An acidic helix, a short stretch of strand edged with hydrophobic side chains, and loops with exposed backbone posed a mixed chemical problem: a binder had to accommodate charge, cover nonpolar surface and satisfy hydrogen-bonding groups at a single site. The target was a DUF7684 domain-containing protein from Burkholderiales, possibly just one domain of it, and the binder was a nanobody. All structures and binding effects described here came from computational prediction, not from experiment.

Target sequence: MSYSGKIVLFSASGYRPERDDVFLRDLLAARIELFCAVGVDAEKWEDALDWICIGEDELGEYVIVTTAHKDESLAEVVAFAEAFETRVPHSVQVVHR

Starting nanobody: QVQLVESGGGLVQVGGSLRLSCVVSGSLFRYAPIGWYRQAPGKRREMVADITKRGRTNYAGSVKGRFTISRDNAKKTSYLQMNNVKPEDTGVYYCRLLALLGYWGQGTQVTVSS

Here is the predicted structure of the unmutated complex.
């Protein structure tokens, strides 16, 4: 599956490493620019991707910019991501998990 | 625009302590992990420590238990506390904001003397 450079992850059930780490590593492999987590475990999602980006490469060759939005609606977070300046334009893609 | 300025380097005796600081300008600090790296003459730049926005840390084996990384998000500053320093800790220390391909400081020299 191809990913936009801007991902908003809506988490309905929370972060589970054994289920979700493959997905996060796919985002890193795609070198997306922005990952915004909203919903259950938003802060854990953010921290997990930060760690994956740093820990996979000894020097952290590419590190996705991440945010966590535990008190905002999906619509508010999509608006935030749309307004976020990236190196090249990206449409916002919402991923539900 | 992101700029990183390291300070606190200098001469330190074997077994001594030194604290390095890295001040980051701009708003991107809060959205990215920060790390410290070092380079000795004739060697590759190597990771020393890094810390996520939420305080999760990672250390090179050679410094674990002696060095402590921290961050103060309000001051946009990272610290590297270097305790019980050894001659092999000599080198130029760089901070890096870990966003995309990364933003680097200019470096600060640490020299451990016996």
């Amino acid at each position: 599956m191809s990913y936009s450079g801007k991902i908003v992850l809506f988490s309905a059930s929370g972060y589970r490493p054994e289920r979700d780490d493959v997905f996060l590593r796919d985002l890193l492999a795609a070198r997306i620019e922005l990952f915004c987590a909203v919903g259950v475990d938003a802060e854990k999602w953010e921290d997990a991707l930060d760690w994956i980006c740093i820990g996979e490469d000894e020097l952290g060759e590419y590190v996705i910019v991440t945010t966590a939005h535990k008190d905002e609606s999906l619509a508010e977070v999509v608006a935030f991501a749309e307004a976020f300046e990236t190196r090249v334009p990206h449409s916002v893609q919402v991923v539900h998990r | 625009q992101v700029q990183l300025v390291e300070s606190g380097g200098g001469l330190v005796q074997v077994g001594g302590s030194l604290r390095l600081s890295c001040v980051v300008s701009g708003s991107l600090f809060r959205y990215a992990p920060i790390g410290w790296y070092r380079q000795a003459p004739g060697k590759r730049r190597e990771m020393v420590a890094d810390i996520t926005k939420r305080g999760r840390t990672n250390y090179a084996g050679s410094v674990k238990g002696r060095f402590t990384i921290s961050r103060d998000n309000a001051k946009k500053t990272s610290y590297l506390q270097m305790n019980n320093v050894k001659p092999e800790d000599t080198g130029v220390y760089y901070c890096r904001l870990l966003a995309l391909l990364g933003y680097w400081g200019q470096g600060t020299q640490v020299t451990v003397s016996s």

Residues are numbered sequentially along each chain, not by an antibody scheme. In the starting model, the nanobody's K53, R54 and R56 in CDR2 faced the target's helical acids E43, E46, D47 and D50. CDR1 lay against the target's I54, V65, T67 and F84, while CDR3 met the segment from L59 to V65 and reached E33 and R87. Each variant was built on, and compared with, the best design so far, called the reference.

A99→L, in CDR3, was computed to be unfavorable. Alanine had only grazed the target's V63 and V65, whereas leucine packed against V65. More hydrophobic contact often helps, so the contacts did not explain the result; the loop may have had little room for a larger side chain.

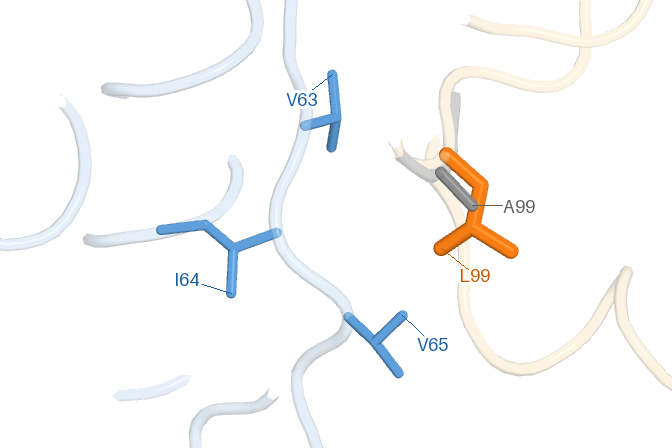
A99→L beside target V63, I64 and V65, with the old side chain in gray, the new one in orange and target residues in blue. Only one of the repeated predictions is pictured each time, with dashes for its possible hydrogen bonds; the text follows the consensus of the predictions, so the two can differ.

Y31→F, in CDR1, was predicted to be neutral. Phenylalanine kept the tyrosine's packing on target V65, T67 and F84 and added F80, while the binder's D50 lost contact with target I54. The hydroxyl thus seemed dispensable, with either ring able to cover this largely nonpolar patch. The reference kept its tyrosine.

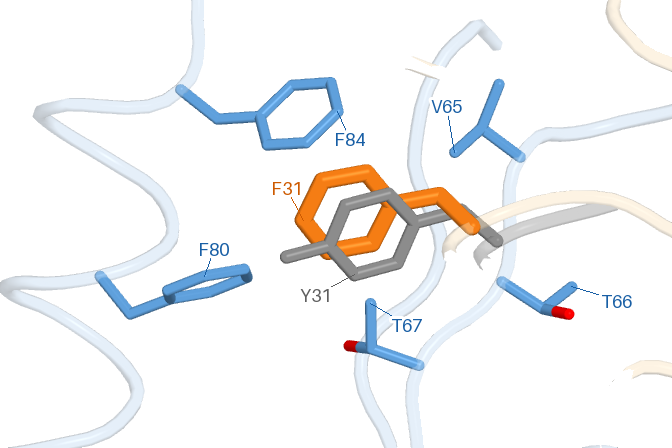
Y31→F with target V65, T66, T67, F80 and F84.

With L28→H, also in CDR1, the nanobody was expected to be a weaker binder. Leucine had made only a glancing contact with target F84, and the histidine variant could not be placed on the target with confidence. A more polar group may have suited this edge poorly, but there were no reliable new contacts to show it.

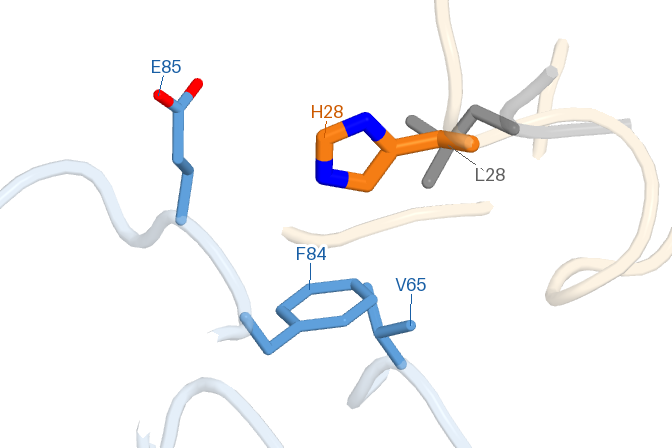
L28→H near target V65, F84 and E85.

The calculation strongly disfavored K53→F, in CDR2. Lysine had formed salt bridges with target E46 and D50, packed against E46, and hydrogen-bonded to both the side chain and backbone of T66. The variant yielded no dependable binding geometry. Phenylalanine has neither a charge nor a side-chain donor, so it presumably could not stand in for an ammonium group among these oxygens.

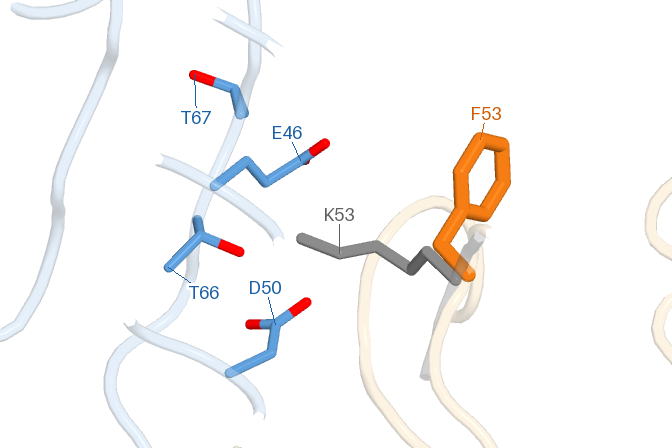
K53→F, with the variant laid onto the earlier design's pose, beside target E46, D50, T66 and T67.

P33→R, in CDR1, was computed to be favorable. Proline had simply rested against target D50 and I54; arginine kept the packing on I54 and formed a salt bridge with D50. A long aliphatic stem ending in a positive charge plausibly suited a spot where a hydrophobic residue adjoined an acid.

The surroundings adjusted too. The binder's L28 settled onto target F84, K53 gave up its bridge to target D50, and N58 left target W51. The binder's own D50 moved off target I54 and came near the like-charged E58. The predicted gain was the net result of these changes, and R33 was carried into the new reference.

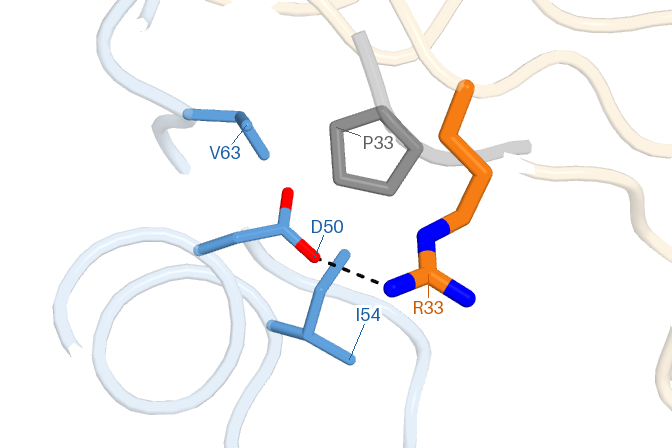
P33→R with target D50, I54 and V63.

L100→E, in CDR3, was predicted to be deleterious. Leucine had packed among target E33, Y62, V65 and R87, with a backbone-to-backbone hydrogen bond to V63. Glutamate kept that bond and the contact with R87, but lost the other packing and brought a negative charge close to E33. Lost nonpolar contact and repulsion probably both contributed.

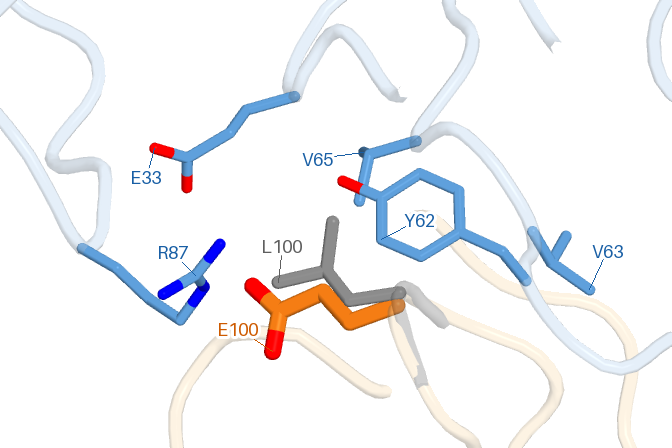
L100→E among target E33, Y62, V63, V65 and R87.

L100→K was expected to give a much weaker binder. Lysine made a salt bridge with target E33 and retained the Y62 contact and the backbone bond to V63, but no longer packed on E33, V65 or R87. An ion pair apparently could not replace the leucine's fit, and the nearby positive charge of R87 may have offset its value.

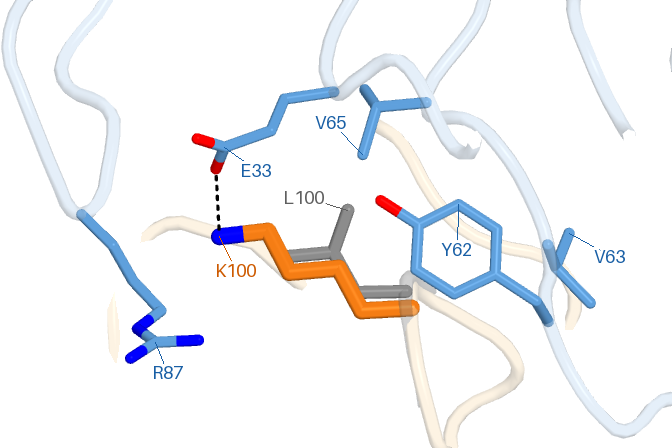
L100→K among target E33, Y62, V63, V65 and R87.

Back in CDR2, K53→L was disfavored by the calculation. Leucine packed on target T67 in place of the lysine's salt bridge to E46 and hydrogen bonds to T66, and the whole nanobody shifted. The binder's R33 gained contacts with target D47 and D50, and Y37 with E58, but L28 came off F84 and Y31 off T67 and F80. Together with the phenylalanine result, this suggested that the lysine's polar contacts helped hold the nanobody in register.

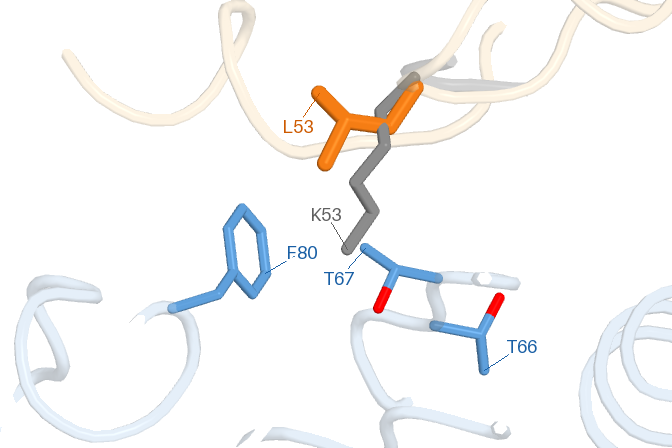
K53→L, with the old binder laid onto the new pose, beside target T66, T67 and F80.

R96→Y, at the base of CDR3, was computed to be highly unfavorable. Arginine had hydrogen-bonded to the backbone of target L59 and G60, which tyrosine merely brushed. The binder's K53 replaced R33 as the salt-bridge partner of target D50, L98 gained packing on V63, and Y31 lost F80. The cause could have been the missing hydrogen bonds or the difficulty of fitting a large, rigid ring; this variant alone could not distinguish them.

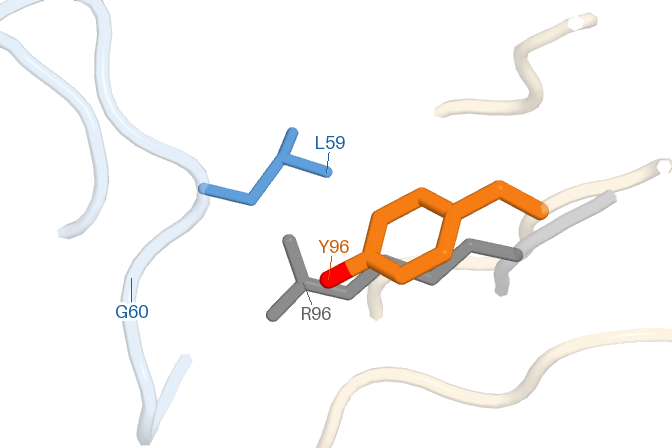
R96→Y next to target L59 and G60.

L100→Y was expected to make the nanobody a stronger binder. Tyrosine preserved the leucine's packing on target E33, Y62, V65 and R87, kept the backbone bond to V63, and added a hydrogen bond to E33. It seemed to suit both sides of this pocket's character, with a ring for the nonpolar surfaces and an uncharged donor for the acid. The design carrying R33 and Y100 became the reference.

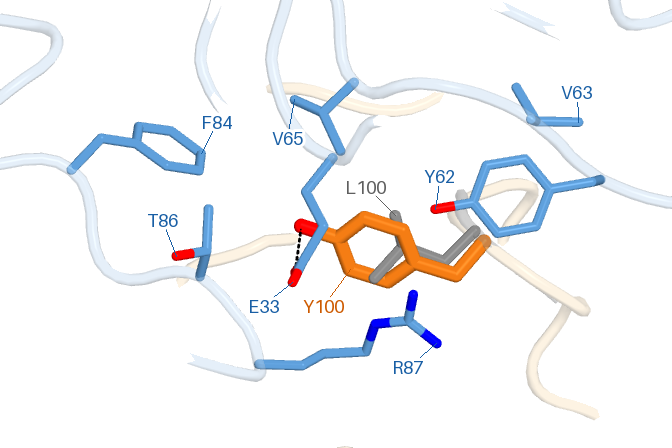
L100→Y among target E33, Y62, V63, V65, F84, T86 and R87.

Y100→N was predicted to be strongly deleterious. Asparagine hydrogen-bonded to target Y62, packed on Y62 and R87, and kept the backbone bond, while the binder's L98 gained contact with V63. However, the interactions with E33 and V65 disappeared. The small amide probably could not span the space that the ring had filled.

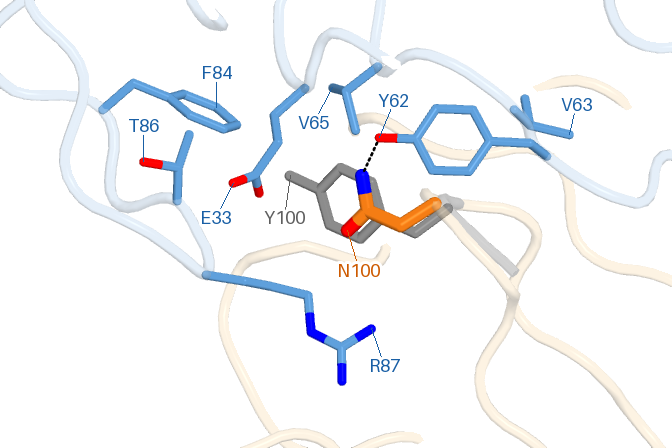
Y100→N among target E33, Y62, V63, V65, F84, T86 and R87.

For R96→H, the calculation showed no appreciable change. Histidine made no persistent contact with the target, so the hydrogen bonds to the L59 and G60 backbone were gone, and the binder's K53 again took over target D50 from R33. Because these changes were tolerated here, they were unlikely to explain the tyrosine's large penalty by themselves; its greater bulk was a more plausible cause. The reference retained R96.

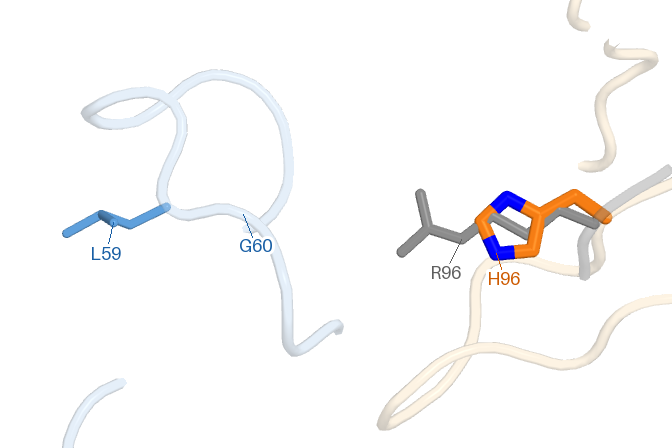
R96→H next to target L59 and G60.

Y100→G was computed to be unfavorable. Of the tyrosine's interactions, only the backbone bond to target V63 survived, although the binder's L98 gained packing on V63 and Y103 a hydrogen bond to R87. Glycine fared less poorly than asparagine, perhaps because leaving the pocket empty cost less than partly burying an ill-fitting polar group.

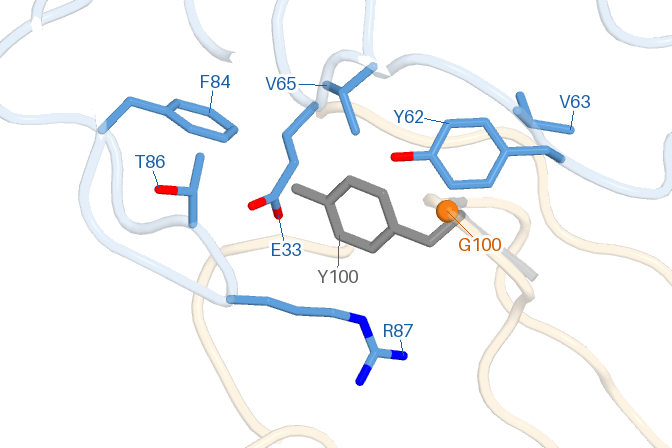
Y100→G among target E33, Y62, V63, V65, F84, T86 and R87.

At the end of CDR3, Y103→H was expected to yield a weaker binder. Tyrosine had just reached target R87, and histidine had no lasting target contact. The binder's R96 lost its hydrogen bond to the L59 backbone, while Y37 gained one to the E58 backbone and L98 packed on I54 and V63. These mixed changes offered no clear explanation, though they hinted that Y103 helped position the loop.

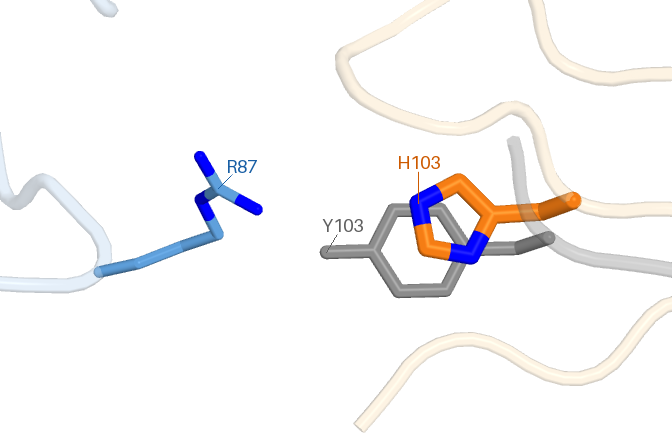
Y103→H near target R87.

Y100→Q was heavily disfavored by the calculation. Glutamine kept a hydrogen bond to target E33, the backbone bond to V63 and contact with Y62 and R87, but lost packing on E33 and V65. The binder's L98 picked up I54 and V63. Evidently a hydrogen bond to E33 was not enough without the accompanying packing.

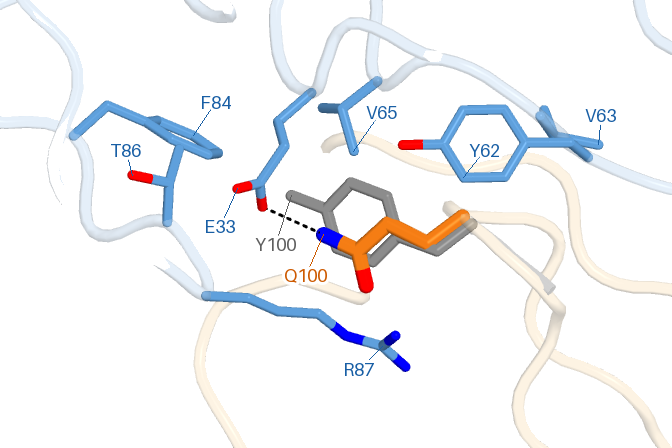
Y100→Q among target E33, Y62, V63, V65, F84, T86 and R87.

Y100→R was predicted to be markedly deleterious. Arginine formed a salt bridge with target E33 and a hydrogen bond to the E85 backbone, while keeping the contacts with Y62, R87 and the V63 backbone. Packing on E33 and V65 was again lost; the binder's L98 gained I54 and V63, and R33 lost its bridge to target D50. As with lysine, added polar interactions did not appear to compensate for a poorer nonpolar fit.

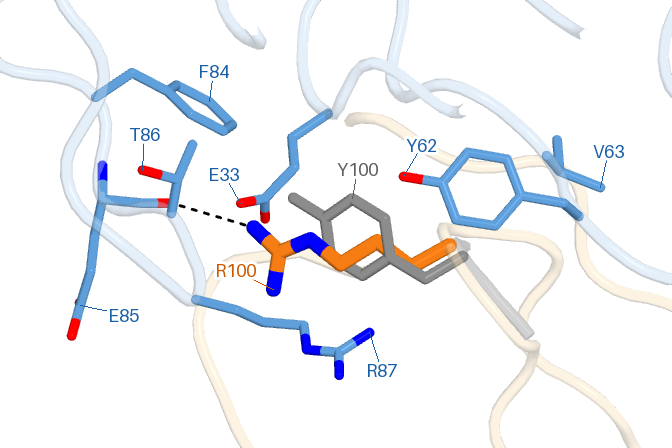
Y100→R among target E33, Y62, V63, F84, E85, T86 and R87.

The best design overall therefore carried P33→R + L100→Y. It was expected to be a much stronger binder than the starting nanobody, and its interface was modelled with confidence.

Final nanobody: QVQLVESGGGLVQVGGSLRLSCVVSGSLFRYARIGWYRQAPGKRREMVADITKRGRTNYAGSVKGRFTISRDNAKKTSYLQMNNVKPEDTGVYYCRLLAYLGYWGQGTQVTVSS

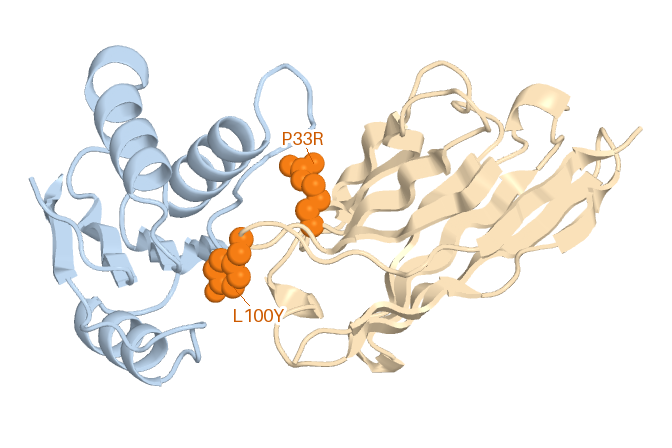
The whole final complex, with the target in pale blue, the binder in pale orange and the side chains that differ from the start as orange spheres.

Taken together, the predictions favored positive side chains facing the target's acidic helix: the binder's R33 against D50 and I54, and K53 between E46 and T66. R54 also paired with target E46 and D47, though it was never varied. Beside the helix, they favored nonpolar cover, with tyrosine or phenylalanine at binder position 31 over target T67, F80 and F84, and leucine over histidine at 28.

In CDR3, the predictions favored a substantial hydrophobic side chain at position 100, preferably tyrosine, which both packed on target V65 and hydrogen-bonded to E33. Its neighbor L101, left untested, lay on target Y62, and position 96 accepted arginine or histidine. The changes to avoid, by these calculations, were hydrophobic replacements for K53, tyrosine at 96, leucine at 99, histidine at 103, and charged residues, amides or glycine at 100, even where they offered an attractive salt bridge or hydrogen bond.